# Antibody variants against a Nematocida PPPDE domain-containing protein

Target, a PPPDE domain-containing protein from Nematocida (residues written without a prefix): MASVQLWVYNIGNDAALEMIRAALGVKIEGIWHTSLYVYEKEYYFMSGIRKDLPGTSPFGAPVKKIDLGDTEVTEKEFAEYLEVINDLYTEGTYHIIRHNCNHFTNEISLRLVNKQVPAYIMDVAKLFEDTPFEVFLSGITPGIQ

Starting antibody Fv (H: heavy, L: light, each chain numbered sequentially): VH: EVKLEESGGGLVQPGGSMKLSCAASGFSSLLPQVDWVRQSPEKGLEWVAEIFIFLGLSAIHYAESVKGRFTVSRDDSKSSVYLQMNSLRAEDTGIYYCSGLFARYWGQGTLVTVSA VL: QVVLTQSPGIMSASPGEKVTITCSASSSVKFMYWFQQKPGTSPKLWIYSASKLASGVPARFRGSGSGTSYSLTISRMEAEDAATYYCQQLGSYPYTFGGGTKLEIK

Predicted complex (target, then binder):
Amino acid sequence: MASVQLWVYNIGNDAALEMIRAALGVKIEGIWHTSLYVYEKEYYFMSGIRKDLPGTSPFGAPVKKIDLGDTEVTEKEFAEYLEVINDLYTEGTYHIIRHNCNHFTNEISLRLVNKQVPAYIMDVAKLFEDTPFEVFLSGITPGIQ
Amino acid sequence: EVKLEESGGGLVQPGGSMKLSCAASGFSSLLPQVDWVRQSPEKGLEWVAEIFIFLGLSAIHYAESVKGRFTVSRDDSKSSVYLQMNSLRAEDTGIYYCSGLFARYWGQGTLVTVSA
Amino acid sequence: QVVLTQSPGIMSASPGEKVTITCSASSSVKFMYWFQQKPGTSPKLWIYSASKLASGVPARFRGSGSGTSYSLTISRMEAEDAATYYCQQLGSYPYTFGGGTKLEIK
Repeated sequence: MASVQLWVYNIGNDAALEMIRAALGVKIEGIWHTSLYVYEKEYYFMSGIRKDLPGTSPFGAPVKKIDLGDTEVTEKEFAEYLEVINDLYTEGTYHIIRHNCNHFTNEISLRLVNKQVPAYIMDVAKLFEDTPFEVFLSGITPGIQ
Repeated sequence: EVKLEESGGGLVQPGGSMKLSCAASGFSSLLPQVDWVRQSPEKGLEWVAEIFIFLGLSAIHYAESVKGRFTVSRDDSKSSVYLQMNSLRAEDTGIYYCSGLFARYWGQGTLVTVSA
Repeated sequence: QVVLTQSPGIMSASPGEKVTITCSASSSVKFMYWFQQKPGTSPKLWIYSASKLASGVPARFRGSGSGTSYSLTISRMEAEDAATYYCQQLGSYPYTFGGGTKLEIK
């Protein structure tokens, strides 16, 4: 049994949050990146699937760590699973709205503990659908967090 | 309250150059999205250019009619966006507006007249 | 680029009349804005995302449509609604405008 935690990072800034409020009429508390902590490693999607020492990613310190429970999946079994899904999570497949870091974290959370990433995290990207943000974001080079 | 003010318009000869400014006030940081839009009796409203900055990402786009002649820039320390206009033509004559946050704020406009 | 054709170019309406202004796109667009402009003033955002009213816009205004066909409707014309109305698409660069519809009060 291995403990699984969701680590939450705020990548928003005051200008971005004010722009969302003014342009879309929505007040949000942050723009979120997530990773999973399990097997004493941090797993996340950035230009491909990453497996790093905890706290070494470029996103600074997490603002929240959420206990998701324990998994019976072994580290070896999880590594085999990541190889199976590797082609789904590449630099070329990344999409800031429809296939981002939180979509990866959501998928591996379901695999390990059958739990979804909280809706308030996943729903931020949905705010940009059917807005001029979508046009801007779709024209940007992939790999920006 | 956000306010935008254009400046720098006036009379210029064909082939000349002019720099327009759009100063923003009342926003806690520089406006991340600004358009330049011009208006003339012949063509009505015409989108000219956009500068858009969000989460460290940026893009600048131009209308085909001004590409290679006009350049958008910004100076965060002055809360300002600029439109450098080179190789001006008679058809560039019009009132130039800056507009921000997806057209929620507009300046009063500045008149550019390109005439011999 | 997407060409927007507004219809009619000019129209008159009596107070209390229902008014409909249309904007047709040469290809499908996702985002349509409408602007009101009175002589000697800057355009004002009136309707965004096809159907959402901008701040301070009276409830008698309604936006509708999708794809290539959009409209602005005034349920009951008032004298203050006399203005020129422009559509603009924000679905792809360049962000083209329609030619405008001048709405006059009778």

All structures and outcomes here were predicted by computer, and none was measured in an assay.

## The heavy-chain loops and the light-chain framework

The mutant H:Leu57Thr + H:Phe102Tyr ranked far worse than the starting design and yielded no reliable model of the complex. H:Leu57, in CDR-H2, had rested on Phe136 and Ile140, while H:Phe102, in CDR-H3, had lain against Met19, Ala23, Pro132 and Phe133. Both changes brought a hydroxyl into nonpolar surroundings, a plausible cost, but their effects could not be separated.

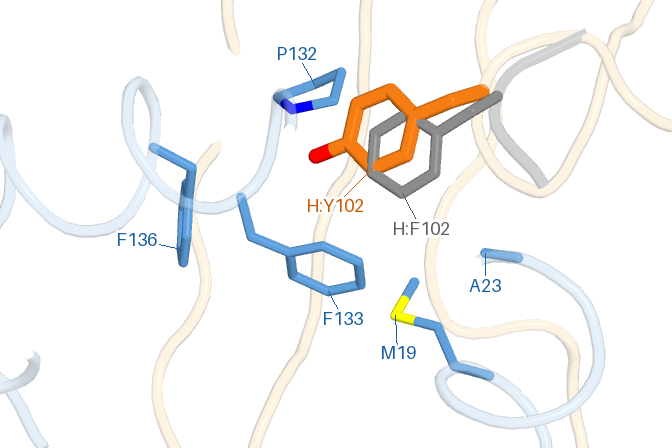
H:Phe102Tyr beside Met19, Ala23, Pro132, Phe133 and Phe136, with the old side chain gray, the new one orange and target residues blue. Only one of the repeated predictions is pictured each time, with dashes for its possible hydrogen bonds; the text counts only contacts that most of the models share.

H:Leu57Ala left the ranking essentially unchanged and was not retained. Alanine only grazed Phe136 and Ile140, and L:Phe31 picked up a contact with Pro132. The bulk of leucine thus seemed dispensable, which cast some suspicion on H:Phe102Tyr in the preceding mutant, although threonine was never tested alone.

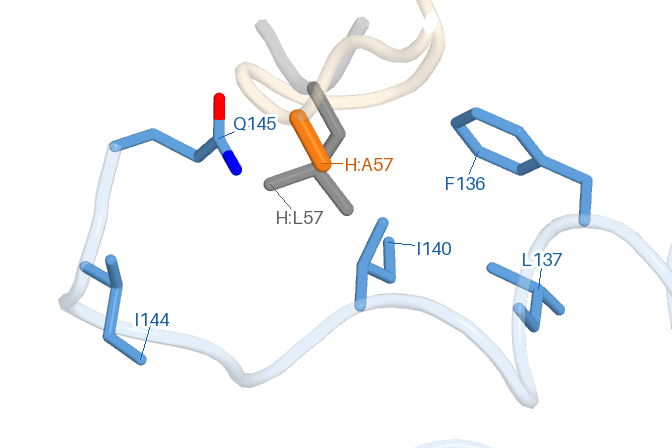
H:Leu57Ala with Phe136, Leu137, Ile140, Ile144 and Gln145.

L:Tyr48Trp was predicted to strengthen binding, and this mutant became the current lead. The framework tyrosine had made no consistent contact, whereas tryptophan lay against Ala23, Leu24 and Gly25, where a target helix ends. Its larger ring probably reached nonpolar surface that tyrosine had left uncovered. Elsewhere, L:Lys30 met Asp130 and L:Phe31 exchanged Val135 for Pro132, while H:Arg104 lost both its packing and its backbone hydrogen bond with Ala23.

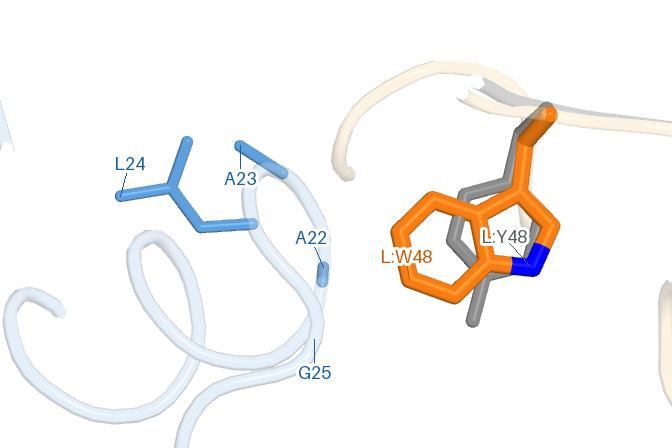
L:Tyr48Trp near Ala22, Ala23, Leu24 and Gly25, with the old binder superimposed on the new pose.

## CDR-H2 and the CDR3 loops

H:Phe52Thr + H:Phe54Ile ranked far below the current lead, with no dependable pose. In CDR-H2, H:Phe52 had contacted Met19, Phe133 and Phe136, and H:Phe54 had sat among Ala16, Ile20, Ile31, Phe128, Phe133 and Phe136. These residues formed a hydrophobic groove between target helices, which the smaller, branched replacements probably could not fill.

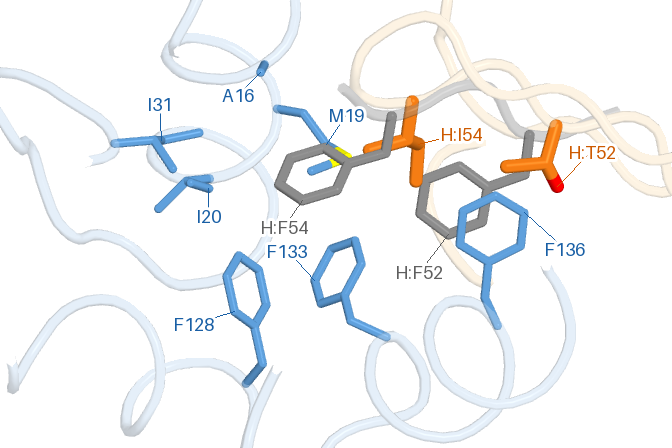
H:Phe52Thr and H:Phe54Ile with Ala16, Met19, Ile20, Ile31, Phe128, Phe133 and Phe136.

H:Phe52Lys + H:Phe54Ile was likewise expected to be a much weaker binder and could not be placed with confidence. The same two rings were removed, and lysine added a charge where the former neighbours offered no acidic partner. Because both mutants shared H:Phe54Ile, neither established the separate importance of H:Phe52.

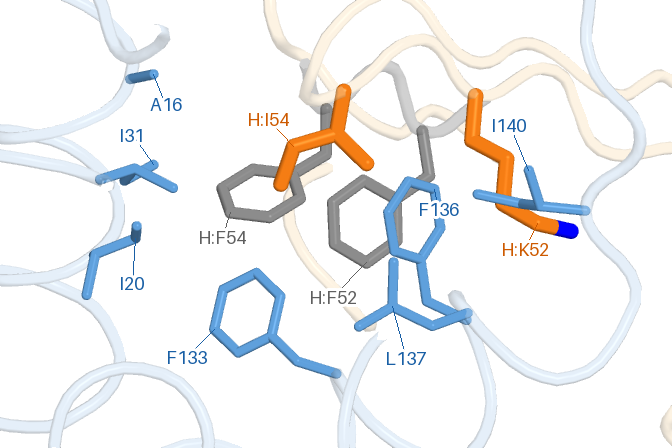
H:Phe52Lys and H:Phe54Ile with Ala16, Ile20, Ile31, Phe133, Phe136, Leu137 and Ile140.

H:Leu101Trp ranked worse than the current lead. Tryptophan kept this CDR-H3 position's contacts with Met19 and Ala22 and extended to Glu18, while H:Phe54 gained Leu137. The added contacts did not explain the decline, though the bulky ring may have fitted the helix surface less comfortably than leucine.

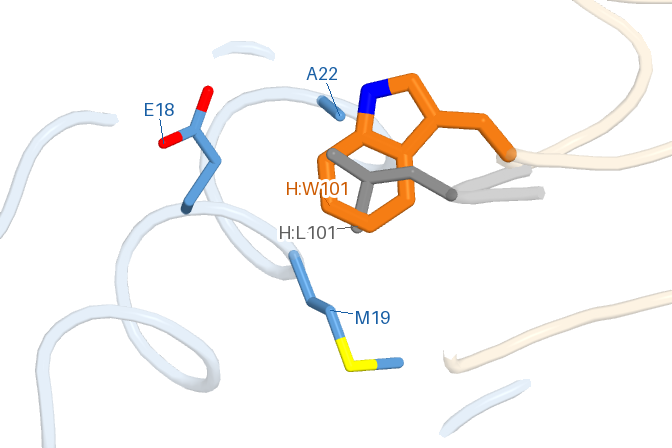
H:Leu101Trp next to Glu18, Met19 and Ala22.

For H:Leu55Phe + H:Ser58Gln, binding was predicted to weaken sharply, and no trustworthy pose emerged. H:Leu55 had nestled against Ala16 and Ile31, whereas H:Ser58 had only skimmed Phe136 and Ile140. Both CDR-H2 side chains grew, so crowding at either site was possible.

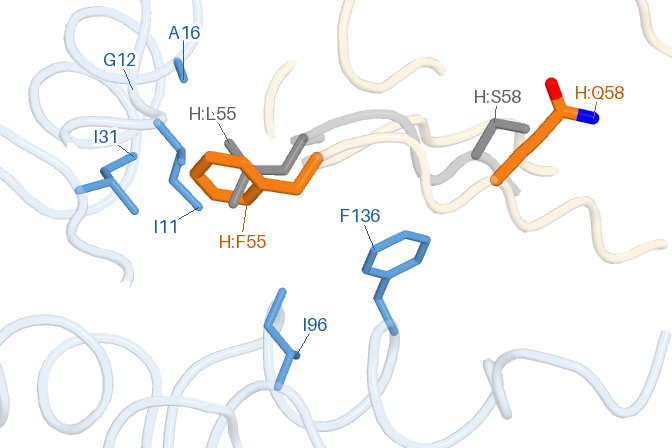
H:Leu55Phe and H:Ser58Gln with Ile11, Gly12, Ala16, Ile31, Ile96 and Phe136.

H:Phe54Ile + H:Leu101Ser ranked much worse and also left the binding mode unresolved. The mutant gave up both the ring in the groove and the leucine covering Met19 and Ala22. Lost hydrophobic packing was a likely cause, and every mutant containing H:Phe54Ile had fared similarly, though always with a second change.

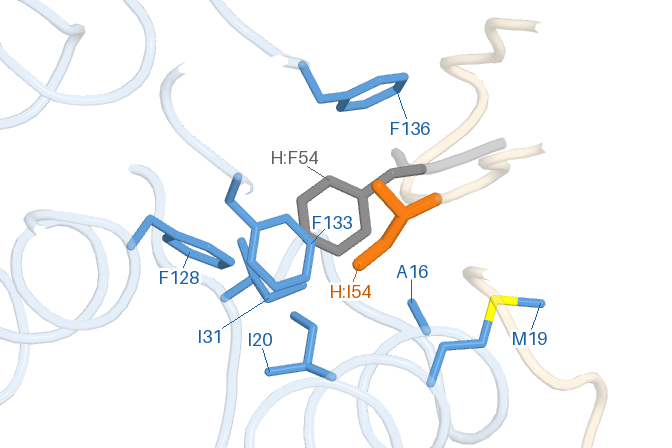
H:Phe54Ile with Ala16, Met19, Ile20, Ile31, Phe128, Phe133 and Phe136.

H:Phe54Trp + H:Leu55Ser was expected to bind far more weakly than the current lead, again without a credible pose. Keeping an aromatic residue in the groove was therefore insufficient in this pairing. Tryptophan may have been too wide, or serine too small and polar to replace leucine against Ala16 and Ile31.

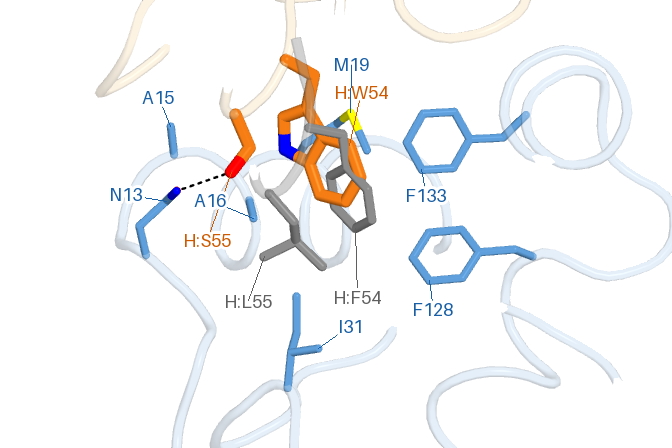
H:Phe54Trp and H:Leu55Ser with Asn13, Ala15, Ala16, Met19, Ile31, Phe128 and Phe133.

H:Phe54Gln alone ranked far worse, and its placement on the target was uncertain. This single change showed how much the modelled interface depended on H:Phe54. A buried amide needs hydrogen-bond partners, and the alanine, isoleucine and phenylalanine side chains around the former ring could supply none.

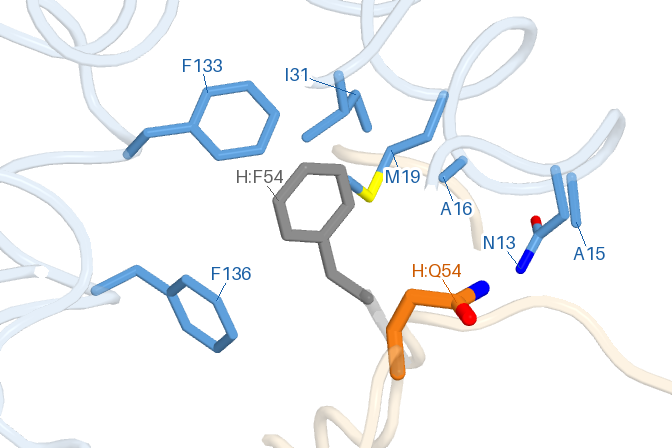
H:Phe54Gln with Asn13, Ala15, Ala16, Met19, Ile31, Phe133 and Phe136.

The combination H:Leu55Phe + L:Leu90Gln was predicted to weaken binding greatly and produced no reliable complex. L:Leu90, in CDR-L3, had been only marginally in contact with Pro132. Both mutants carrying H:Leu55Phe had paired it with a change at a lightly engaged position, suggesting, without proving, that the space beside Ala16 and Ile31 suited leucine better than a rigid ring.

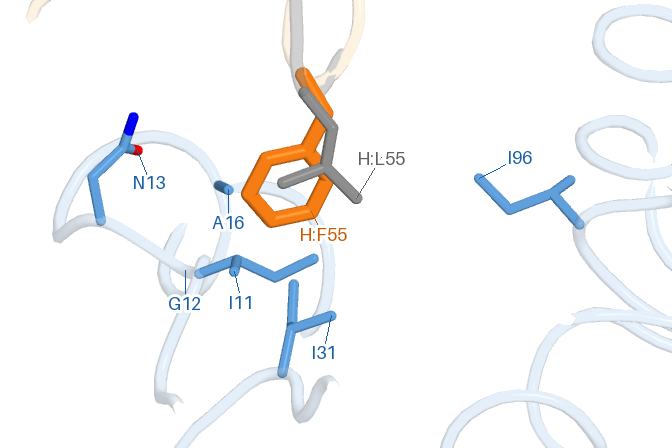
H:Leu55Phe with Ile11, Gly12, Asn13, Ala16, Ile31 and Ile96.

## The groove and its edges

H:Leu57Phe + L:Phe31Ala ranked better and replaced the current lead. H:Phe57 kept Phe136 and Ile140 and also reached Ile144. In CDR-L1, L:Phe31 had covered Thr131 and Pro132, whereas alanine merely brushed Asp130. H:Gln33 gained Met19, H:Phe54 gained Leu137, and H:Arg104 recovered its hydrogen bond to the Ala23 backbone. The L:Lys30 salt bridge to Asp130 and the L:Trp48 contact with Gly25 were lost. Wider hydrophobic coverage or a better seating after removal of the light-chain ring could each have contributed, and neither change was isolated.

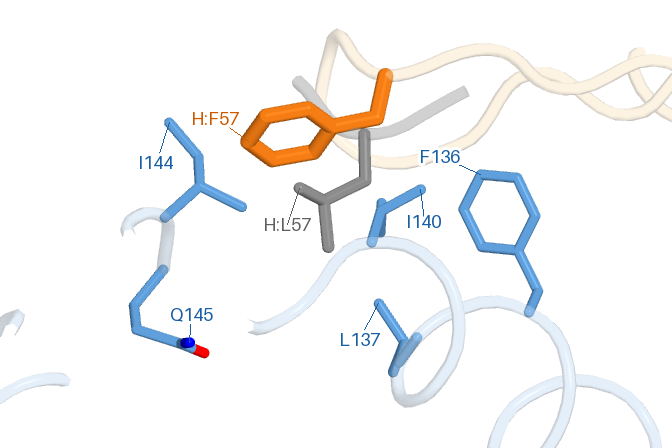
H:Leu57Phe with Phe136, Leu137, Ile140, Ile144 and Gln145.

H:Phe54Met was expected to be a weaker binder than the new lead. Methionine held on to Met19, Phe133, Phe136 and Leu137 but lost Ala16, Ile20 and Phe128, and H:Phe57 came away from Phe136. Unlike glutamine in the earlier lead, it preserved a defined pose. Hydrophobicity thus appeared to matter, with the broad phenyl ring better able to span the groove.

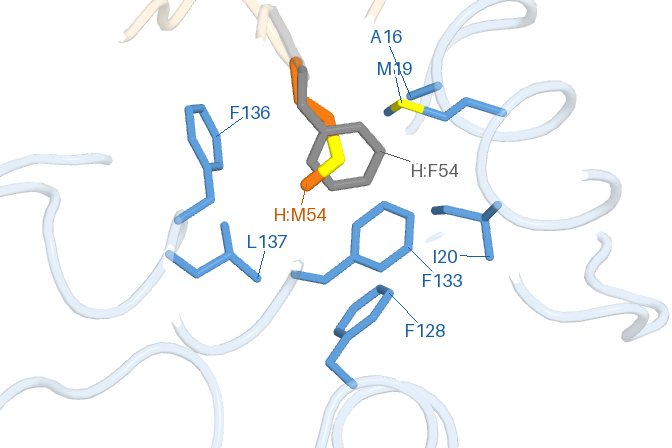
H:Phe54Met with Ala16, Met19, Ile20, Phe128, Phe133, Phe136 and Leu137.

With H:Arg104Phe + L:Trp48Met, the mutant ranked far below the current lead. The CDR-H3 arginine had hydrogen-bonded to the backbone of Ala22 and Ala23 and leaned on Ala23, whereas phenylalanine, which cannot donate such bonds, only rested on Ala22. L:Met48 lost the tryptophan's contact with Leu24 and scarcely reached Ala22 and Ala23. Contacts of H:Leu55 with Ala16 and L:Tyr95 with Val135 also disappeared. Loosening both polar and nonpolar holds on this helix end probably explained the drop, in unknown proportions.

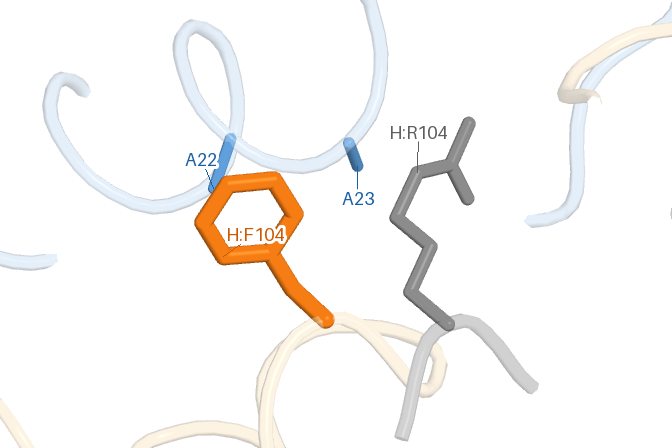
H:Arg104Phe beside Ala22 and Ala23.

H:Phe57Tyr had no clear effect on predicted binding, so phenylalanine stayed. Tyrosine retained Phe136 and Ile140 but not Ile144, and the L:Lys30 salt bridge to Asp130 returned. Together with the earlier alanine mutant, this suggested a tolerant edge position with room for a hydroxyl.

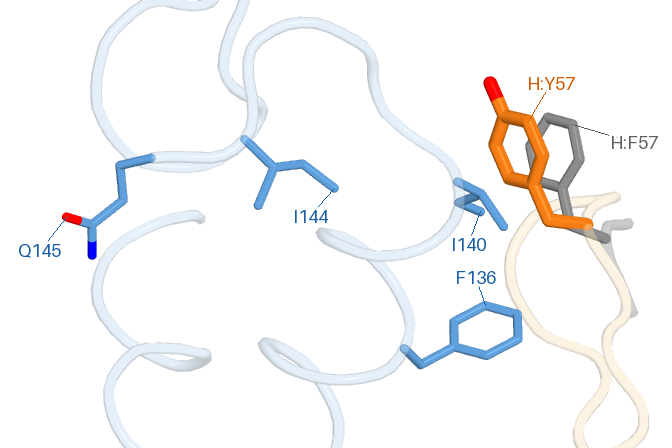
H:Phe57Tyr with Phe136, Ile140, Ile144 and Gln145.

## CDR-H1 and CDR-H3

H:Pro32Tyr + H:Ala103Gly was predicted to strengthen binding and became the current lead. H:Pro32 had touched Met19, but neither new residue contacted the target steadily, nor had H:Ala103. Instead, the pose shifted. In CDR-H1, H:Ser28 gained a hydrogen bond to Asn13 and packing against Ala15, and H:Phe27 moved from Glu18 to Met19, which H:Gln33 and H:Phe52 released. Removing proline and introducing glycine can both free the backbone, so the benefit may have come indirectly from loop rearrangement, with neither change individually credited.

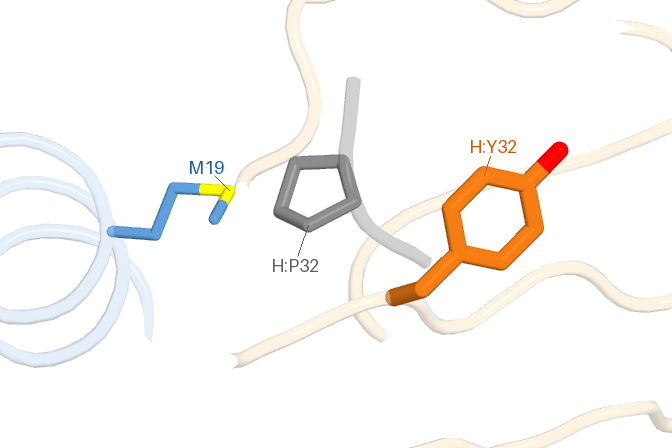
H:Pro32Tyr near Met19.

## The resulting interface

The best design overall carried H:Pro32Tyr + H:Leu57Phe + H:Ala103Gly + L:Phe31Ala + L:Tyr48Trp. It ranked far better than the starting design, and its interface was predicted with confidence.

Final sequence: VH: EVKLEESGGGLVQPGGSMKLSCAASGFSSLLYQVDWVRQSPEKGLEWVAEIFIFLGFSAIHYAESVKGRFTVSRDDSKSSVYLQMNSLRAEDTGIYYCSGLFGRYWGQGTLVTVSA VL: QVVLTQSPGIMSASPGEKVTITCSASSSVKAMYWFQQKPGTSPKLWIWSASKLASGVPARFRGSGSGTSYSLTISRMEAEDAATYYCQQLGSYPYTFGGGTKLEIK

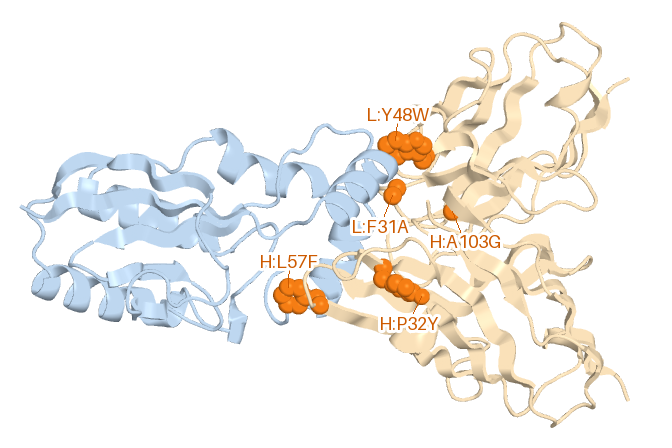
The final complex, with the target pale blue, the binder pale orange and side chains differing from the start shown as orange spheres.

The predictions favored a largely hydrophobic interface centred on H:Phe54, whose ring ended among Ile20, Ile31, Phe128, Phe133, Phe136 and Leu137. Around it, they favored keeping the aromatics H:Phe52 and H:Phe102 on Phe133 and its neighbours, and medium-sized aliphatic residues at H:Leu55, against Ile31 and Ile96, and H:Leu101, against Met19 and Ala23. Of these surrounding positions, only H:Leu101 was changed alone.

At the helix end spanning Ala22 to Gly25, the favored arrangement combined the large ring of L:Trp48 with a hydrogen-bond donor, H:Arg104, facing the backbone. The best design also set H:Ser28 against Asn13 and L:Lys30 against Asp130, although that salt bridge did not track the ranking. H:Phe57 occupied a permissive site, and the ring of L:Phe31 could be given up when it was present.

The predictions argued against polar or slimmer replacements for H:Phe54, extra bulk at H:Leu101 and probably H:Leu55, and removing H:Arg104 and L:Trp48 together. They favored preserving the fit in the groove while varying the surrounding loops and framework.